Leu61 sits in a loop of the target, the [ribosomal protein bS18]-alanine N-acetyltransferase from Ferrimonas. This greasy residue lies between another hydrophobe, Val60, and two acids, Asp62 and Glu63. The starting binder, an antibody Fv, surrounds it with heavy-chain Phe33, Tyr50 and Leu100 and light-chain Ile96.The target sequence: MAVTFVDAAQAPFEALWTIEQGAHAMPWSESLLRSCLSTPYWGEAMQADGVVGFYLFQQVLDEVTLMNICIEPARQGEGLGSVLLQRALSRAVEAGAVQCFLEVRASNLSALALYQKMGFVEDGRRKGYYPTADGREDAVLMSRSLT

The starting binder: VH: DVQLQESGPSLVKPSQTLSLTCSVTGDSVTDDFNSWIRKFPGNRLEYMGYVRRGGRTNYNPSLKSRISITRDTSKNQYYLDLNSVTTEDTATYYCANRGLRYWGQGTLVTVSA VL: DIVLTQSPATLSVTPGNSVSLSCRASQSVDIRVHWYQQKSHESPRLLIKYAKQLESGIPSRFSGSGSGTDFTLSINSVETEDFGMYFCQQGFSLPITFGGGTKLEIK

Modelled complex:
């Protein structure tokens, strides 16, 4: 795949915002997305004929949390999520991280499978952490060593 | 293998600037989160901040504009400057790196007239 | 700031007995609590990372558990070299914060 990456803070905000609104059933607020584009947050936008996805980390010393990762809906199912995640982990190593954490909806079986394939292990669950349209669902907490 | 050593004055007068040096051996300051932590009388620890790659910093908001953490990669050292000190800044100051895995011995700084 | 509350403040124990030290966070920090030991006139020594991962070189009588807001450091069969201060630290968000400490002393 012929993709390029730019700092998420330098990407057109409206492109990130459009992807956020389309990629998640429960998207972040605009203000939350904006707040994650500066320290201690960082990430990249993936470009393939325009911005097609992004990831955002929060970094505390040598630990990162994958706060958000998404691909625009029209481009999902093309393996771009794996490309983006692999890139994110590589950049986290370059940024001095030795451990990566994430939380994912228990119902998101494809994301769970991807994370396990990429070396993440389950650390625990939080009951009722994520809102749904008619209630709440658990979060699966996962982590991976980057060393 | 990794060693950190704090150096600087043990006595500072109120309203002056407290300046400390951390000398690092066995590891490089270039790519690390070079941190300062202090321990007050009564055993309360406070994370003060770091300087990292590119000279970028993050400071505890409790210290606001009083704190400056800088580095000299050619000397493999980093520094703490704390301005306008009061007696409440009396503490043992530690440098630490590698996600706070390695710590210096600590240096007691007393702020007193 | 995330407040970490350690209890008890002081714990007296006879060597050979087992103890548990508590650390509670004011909000969830997932598993991102680390534990340090500090003996008199020494620097802090990392014991446990990420709630339960024992650092290389730390005796197996130390163990950690917990997630979210409640964390425990356990010492099975306390030895005389274990007396000193114990601090928890959260690595979840900036600013990094420490607990107030538990002093482990001989009974």
């Amino acid at each position: 795949m012929a993709v390029t990456f730019v700092d998420a803070a330098q990407a057109p905000f409206e492109a990130l915002w459009t992807i956020e609104q389309g990629a998640h059933a429960m998207p972040w607020s605009e203000s939350l997305l904006r707040s994650c584009l500066s320290t201690p947050y960082w990430g990249e936008a993936m470009q393939a004929d325009g911005v097609v996805g992004f990831y955002l980390f929060q970094q505390v010393l040598d630990e990162v949390t994958l706060m958000n990762i998404c691909i625009e809906p029209a481009r999902q199912g093309e393996g771009l999520g794996s490309v983006l995640l692999q890139r994110a982990l590589s950049r986290a190593v370059e940024a001095g991280a030795v451990q990566c954490f994430l939380e994912v909806r228990a119902s998101n079986l494809s994301a769970l499978a991807l994370y396990q394939k990429m070396g993440f292990v389950e650390d625990g669950r939080r009951k009722g952490y994520y809102p749904t349209a008619d209630g709440r669902e658990d979060a699966v907490l996962m982590s991976r060593s980057l060393t | 293998d990794v060693q950190l050593q704090e150096s600087g004055p043990s006595l500072v007068k109120p309203s002056q600037t407290l300046s400390l040096t951390c000398s690092v051996t066995g590891d490089s300051v270039t790519d690390d989160f070079n941190s300062w932590i202090r321990k007050f009388p009564g055993n309360r620890l406070e994370y003060m901040g770091y300087v990292r790659r590119g000279g970028r910093t993050n400071y505890n908001p409790s210290l606001k504009s009083r704190i400056s953490i800088t580095r000299d990669t050619s000397k493999n050292q980093y520094y703490l400057d704390l301005n306008s000190v009061t007696t409440e800044d009396t503490a043992t100051y530690y440098c630490a790196n590698r996600g706070l895995r390695y710590w210096g011995q600590g240096t007691l700084v007393t702020v007193s007239a | 700031d995330i407040v970490l509350t350690q209890s008890p403040a002081t714990l007296s124990v006879t060597p050979g007995n087992s103890v548990s030290l508590s650390c509670r966070a004011s909000q969830s920090v997932d598993i991102r609590v680390h534990w340090y030991q500090q003996k008199s006139h020494e620097s802090p020594r990392l014991l446990i990372k990420y709630a339960k991962q024992l650092e290389s070189g730390i005796p197996s009588r130390f163990s950690g558990s917990g997630s979210g807001t409640d964390f425990t450091l356990s010492i099975n069969s306390v030895e005389t070299e274990d007396f000193g201060m114990y601090f928890c630290q959260q690595g979840f968000s900036l600013p990094i914060t420490f607990g107030g400490g538990t002093k482990l002393e001989i009974k």

Numbering runs sequentially along each chain. All structures and binding effects here are predictions, not measurements.

## Round 1: light-chain Ile96 to tyrosine

Light-chain Ile96, in CDR-L3, rests against the target's Val60 and Leu61. The predicted effect of tyrosine in its place is severely detrimental.

The variant has no reliable modelled pose, so there are no new contacts to inspect. A rigid aromatic ring may fit poorly against this hydrophobic pair. Isoleucine stays.

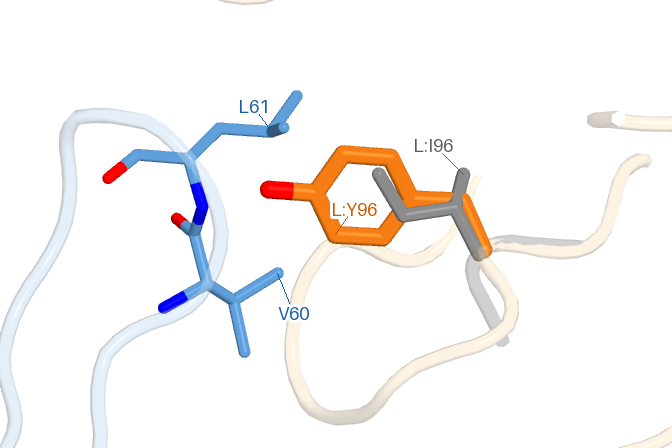
Tyrosine (orange) in place of light-chain Ile96 (gray), overlaid on the earlier pose beside target Val60 and Leu61 (blue). These views use one predicted model apiece and draw its polar contacts as dashes; only those that persist from model to model count as bonds in the text.

## Round 2: light-chain Arg32 to lysine

In CDR-L1, light-chain Arg32 forms a salt bridge with the target's Glu63, hydrogen-bonds to Thr65 and lies against Phe101. With lysine in its place, predicted affinity worsens.

Lysine keeps the Thr65 and Phe101 contacts but loses the salt bridge, and heavy-chain Phe33 leaves target Gln59. Arginine's broad, flat tip probably reaches more partners than a single amine can, so charge alone seems insufficient. Arginine stays.

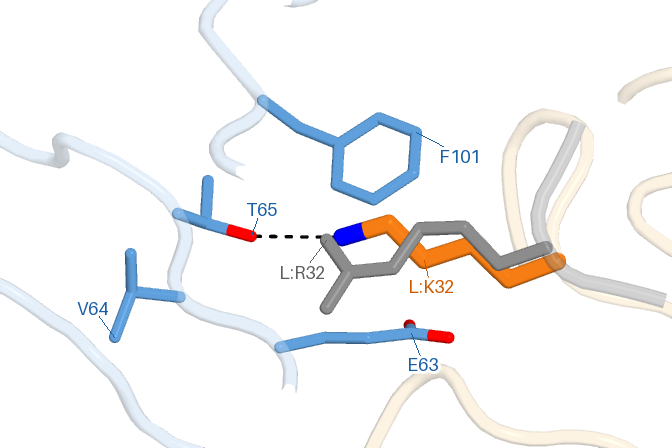
Lysine in place of light-chain Arg32, with target Glu63, Thr65 and Phe101.

## Round 3: light-chain Ile96 to arginine

This round puts arginine in place of light-chain Ile96, against target Val60 and Leu61. When it enters the running best, predicted binding holds steady.

The pose shifts, and arginine forms a salt bridge with target Asp62. Among other rearrangements, light-chain Lys49 gains a hydrogen bond to target Ser145, while heavy-chain Arg52 and Leu100 let go of target Ala95 and Leu61. Gains and losses apparently cancel, and the change is not kept.

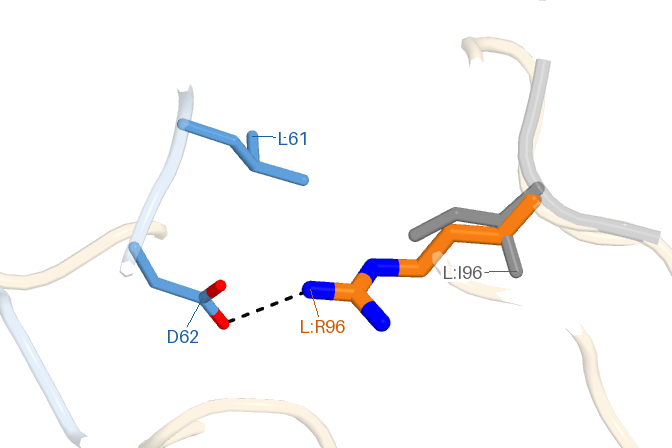
Arginine in place of light-chain Ile96 near target Leu61 and Asp62, with the old binder overlaid on the new pose.

## Round 4: light-chain Arg32 to tyrosine

Tyrosine goes in place of light-chain Arg32, the partner of target Glu63, Thr65 and Phe101. Introduced into the running best, it produces a large loss in predicted binding.

No trustworthy pose emerges. Tyrosine cannot form a salt bridge, and its stiff ring may not fit where arginine lies. The change is dropped.

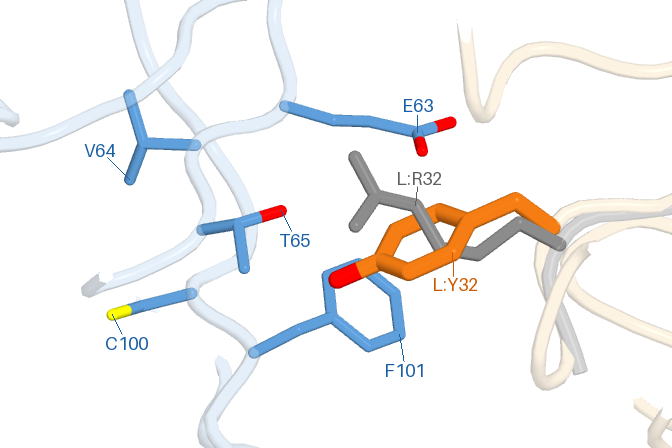
Tyrosine in place of light-chain Arg32, overlaid on the earlier pose beside target Glu63, Thr65 and Phe101.

## Round 5: heavy-chain Asn58 to lysine

Heavy-chain Asn58, in CDR-H2, only grazes the target's Thr39. The computed verdict on lysine in its place is much weaker binding.

The variant cannot be placed with confidence. So faint an original contact does not explain so large a loss. Asparagine stays.

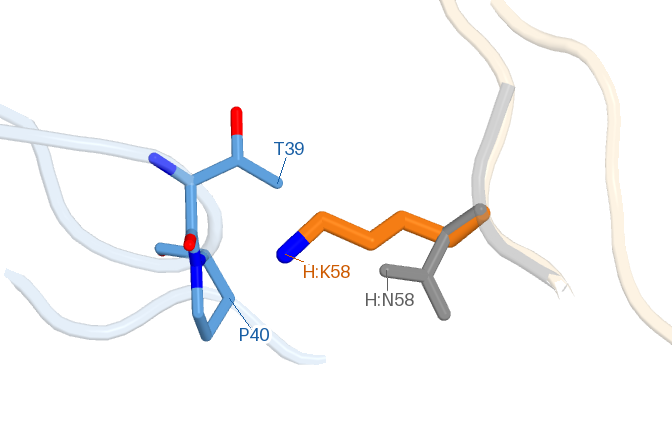
Lysine in place of heavy-chain Asn58, overlaid on the earlier pose beside target Thr39 and Pro40.

## Round 6: light-chain Leu94 to phenylalanine

Light-chain Leu94, in CDR-L3, leans on target Val60. The variant with phenylalanine in its place is predicted to bind about as tightly as the running best.

The ring only brushes Val60, and heavy-chain Phe33 loses contact with target Gln59. Extra hydrophobic bulk seems to buy nothing here, so leucine carries forward.

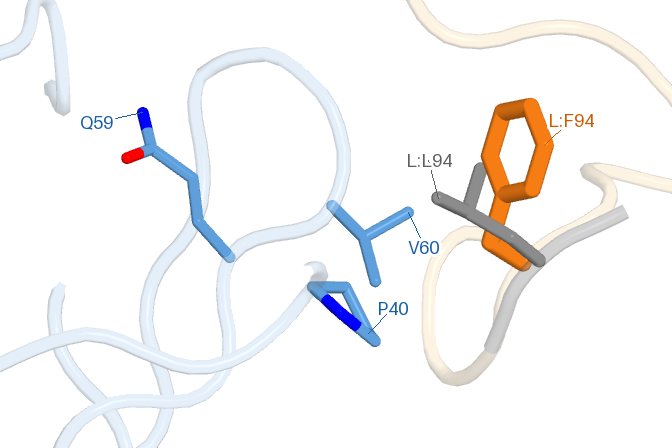
Phenylalanine in place of light-chain Leu94, with target Pro40, Gln59 and Val60.

## Round 7: light-chain Ser93 to phenylalanine

Next door, light-chain Ser93 skims the target's Gln58 and Val60. The effect of phenylalanine in its place on modelled binding is neutral.

The ring makes the same glancing contacts. Elsewhere, light-chain Lys49 gains a salt bridge with target Glu63, and heavy-chain Phe33 leaves target Gln59, for no net benefit. Serine stays.

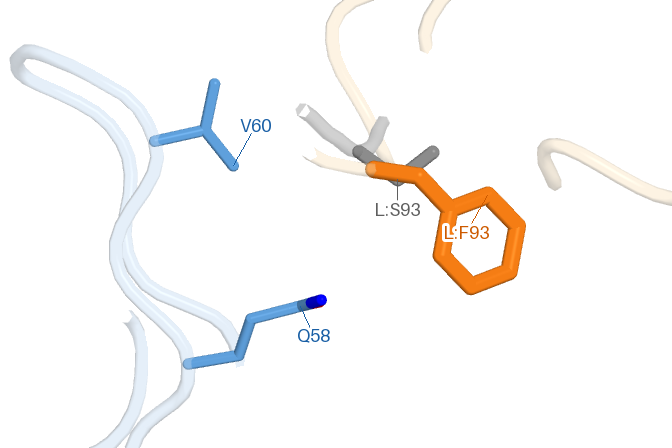
Phenylalanine in place of light-chain Ser93, with target Gln58 and Val60.

## Round 8: heavy-chain Arg52 to tyrosine

Heavy-chain Arg52, in CDR-H2, hydrogen-bonds to the backbone of target Ala95 at the end of a helix. With tyrosine in its place, predicted affinity improves.

Tyrosine bonds to the backbones of both Ala95 and Gly96 and rests against Ala95. Heavy-chain Phe33 trades target Gln59 for Asp62 and Gly96. A ring tipped with a hydroxyl probably suits this spot because it covers the surface while bonding to exposed backbone. This becomes the running best.

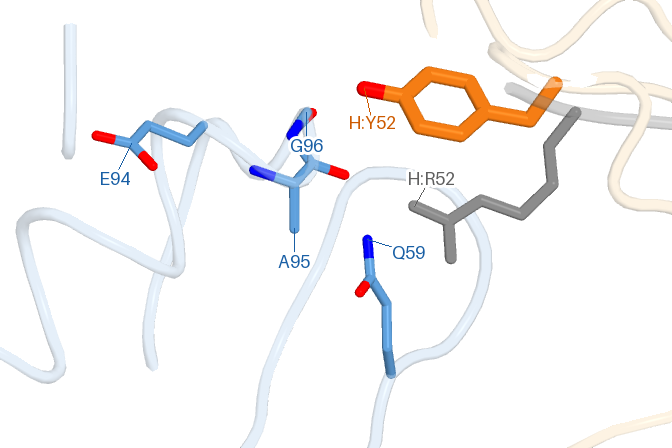
Tyrosine in place of heavy-chain Arg52, with target Glu94, Ala95 and Gly96.

## Round 9: heavy-chain Gly99 to phenylalanine

Heavy-chain Gly99, in CDR-H3, lies just within reach of target Leu61 and Asp62. When phenylalanine takes its place in the running best, predicted binding declines sharply.

There is no dependable pose. The ring may crowd the target's loop, or CDR-H3 may need a backbone shape that glycine adopts more easily. Glycine stays.

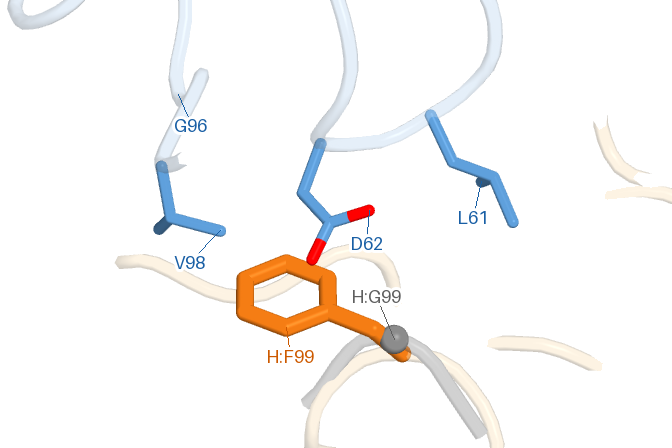
Phenylalanine in place of heavy-chain Gly99, overlaid on the earlier pose beside target Leu61 and Asp62.

## Round 10: heavy-chain Tyr52 to isoleucine

Heavy-chain Tyr52 holds the backbone of target Ala95 and Gly96. Isoleucine in its place produces a loss in computed binding.

Isoleucine scarcely reaches Ala95, and its side chain cannot hydrogen-bond. Heavy-chain Phe33 also loses target Asp62, light-chain Tyr50 loses a bond to target Glu63, and light-chain Asp30 comes near the like-charged target Glu103. Position 52 seems to need reach and a polar tip, which arginine and tyrosine both offer. Tyrosine stays.

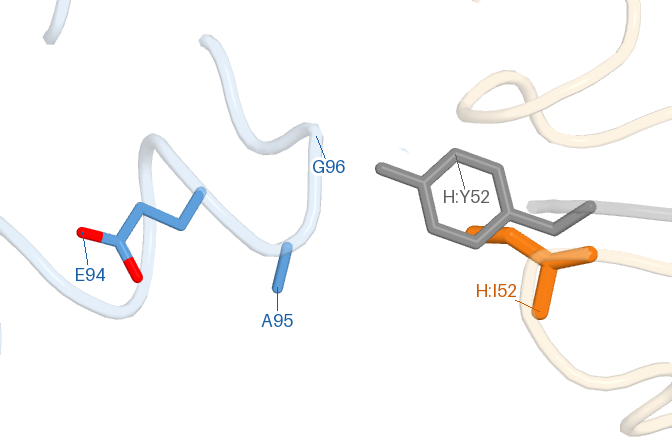
Isoleucine in place of heavy-chain Tyr52, with target Glu94, Ala95 and Gly96.

## Round 11: light-chain Gly91 to serine

Light-chain Gly91, in CDR-L3, makes only marginal contact with target Val60 and Glu63. The predicted verdict on serine in its place is improved binding.

The new hydroxyl hydrogen-bonds to Glu63, while light-chain His34 gives up its own bond to that residue. Serine may be the better-placed donor for the carboxylate. The change joins heavy-chain Tyr52 in the running best.

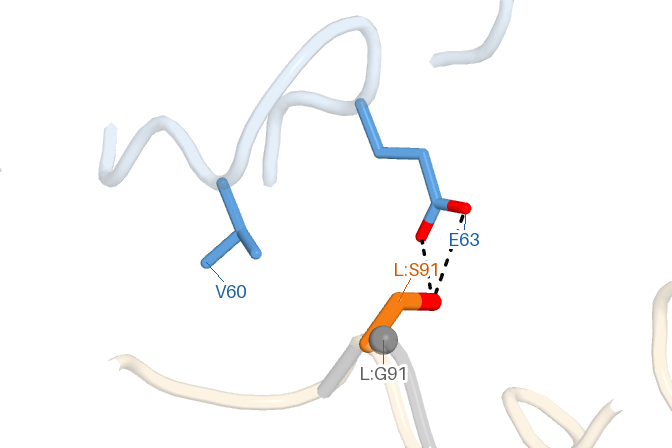
Serine in place of light-chain Gly91, with target Val60 and Glu63.

## Round 12: light-chain Ser93 to glutamine

Light-chain Ser93 now just brushes target Val60. With glutamine in its place, the variant is expected to bind about as tightly as the running best.

Glutamine touches Val60 just as lightly. Given the similar result with phenylalanine, this side chain probably contributes little to the interface. Serine is retained.

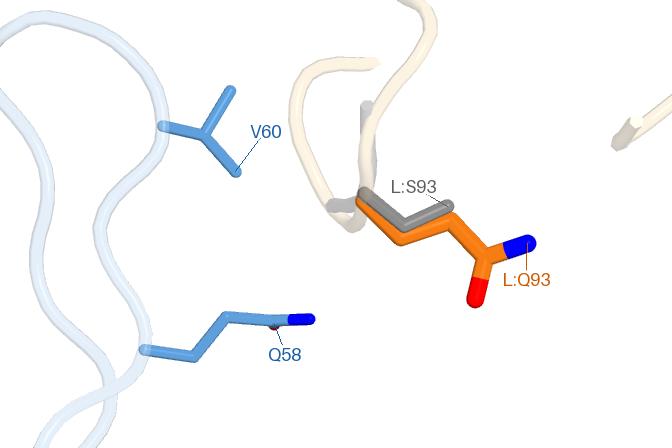
Glutamine in place of light-chain Ser93, with target Gln58 and Val60.

## Round 13: light-chain Leu94 to asparagine

In the running best, light-chain Leu94 sits against target Pro40 and Val60. The predicted effect of asparagine in its place is favorable.

Asparagine gives up Pro40 but keeps Val60 and hydrogen-bonds to the backbone of target Gln59. Heavy-chain Arg56 also gains a bond to the backbone of target Ala95. The amide likely helps by satisfying a backbone group on the strand, which neither leucine's nor phenylalanine's side chain can do. The change carries forward.

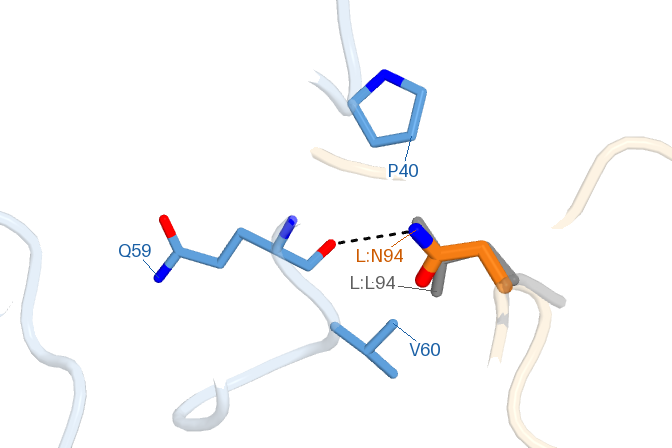
Asparagine in place of light-chain Leu94, with target Pro40, Gln59 and Val60.

## Round 14: light-chain Ser91 to alanine

Light-chain Ser91 donates a hydrogen bond to target Glu63. With alanine in its place, predicted affinity worsens greatly.

The pose shifts, leaving alanine in faint contact with target Leu61. Heavy-chain Tyr52 no longer rests on target Gly96, and heavy-chain Arg53 and Arg56 lose their bonds to the backbone of target Glu94 and Ala95. Glycine also lacks a hydroxyl, so the missing bond may be only part of the story: a nonpolar methyl here could unsettle the wider fit. Serine stays.

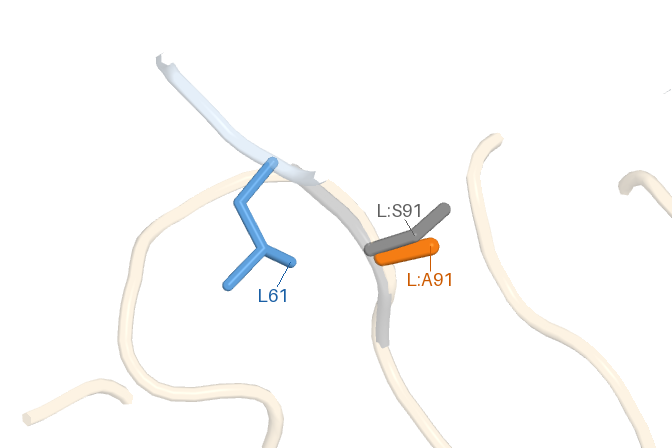
Alanine in place of light-chain Ser91 near target Leu61, with the old binder overlaid on the new pose.

## Round 15: heavy-chain Tyr50 to asparagine

Heavy-chain Tyr50, in CDR-H2, presses on target Leu61. When asparagine takes its place, modelled binding declines.

Asparagine still contacts Leu61, but heavy-chain Tyr52 abandons target Ala95 and Gly96 for Gln59 and Leu61. The larger ring at position 50 may both cover the leucine and keep its neighbor facing the helix end. The change is dropped.

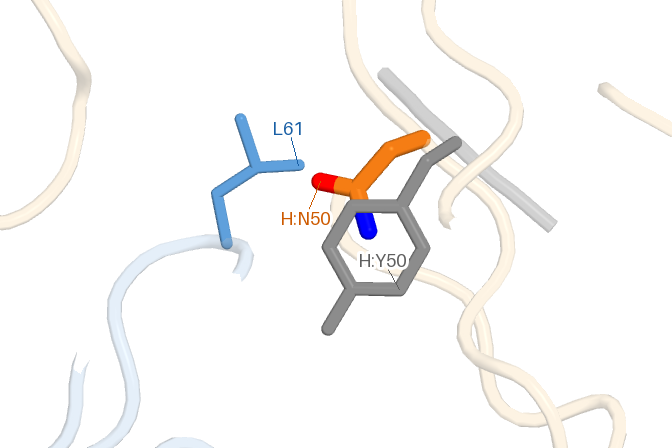
Asparagine in place of heavy-chain Tyr50, with target Leu61.

## What this target wants

The best design overall comes from round 13, with tyrosine in place of heavy-chain Arg52, serine in place of light-chain Gly91 and asparagine in place of light-chain Leu94. It is predicted to bind far better than the start, with a confidently modelled interface.

Its sequence: VH: DVQLQESGPSLVKPSQTLSLTCSVTGDSVTDDFNSWIRKFPGNRLEYMGYVYRGGRTNYNPSLKSRISITRDTSKNQYYLDLNSVTTEDTATYYCANRGLRYWGQGTLVTVSA VL: DIVLTQSPATLSVTPGNSVSLSCRASQSVDIRVHWYQQKSHESPRLLIKYAKQLESGIPSRFSGSGSGTDFTLSINSVETEDFGMYFCQQSFSNPITFGGGTKLEIK

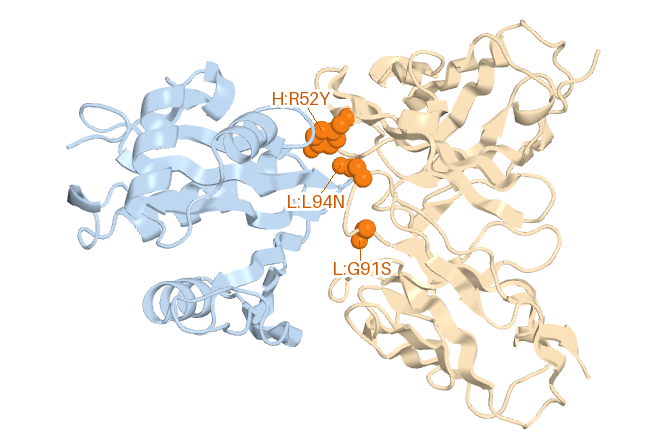
The final complex, with the target pale blue, the binder pale orange and the changed side chains as orange spheres.

The predictions favor a hydrophobic center ringed by well-placed hydrogen bonds. Heavy-chain Phe33, Tyr50 and Leu100 and light-chain Ile96 supply the nonpolar cover for target Leu61. Target Glu63 is best served by arginine at light-chain 32 and a small hydroxyl at light-chain 91, helped by light-chain Tyr50, which joins Ile31 and Arg32 against target Phe101.

Exposed target backbone offers the other footholds. The models prefer tyrosine at heavy-chain 52 for the helix end, supported by heavy-chain Arg53 and Arg56, and a short amide at light-chain 94 for target Gln59.

The predictions argue against tyrosine at light-chain 32 or 96, lysine at light-chain 32 or heavy-chain 58, alanine at light-chain 91, a bulky ring at heavy-chain 99, and smaller replacements for the tyrosines at heavy-chain 50 and 52. Larger side chains at light-chain 93 appear tolerated but bring no gain.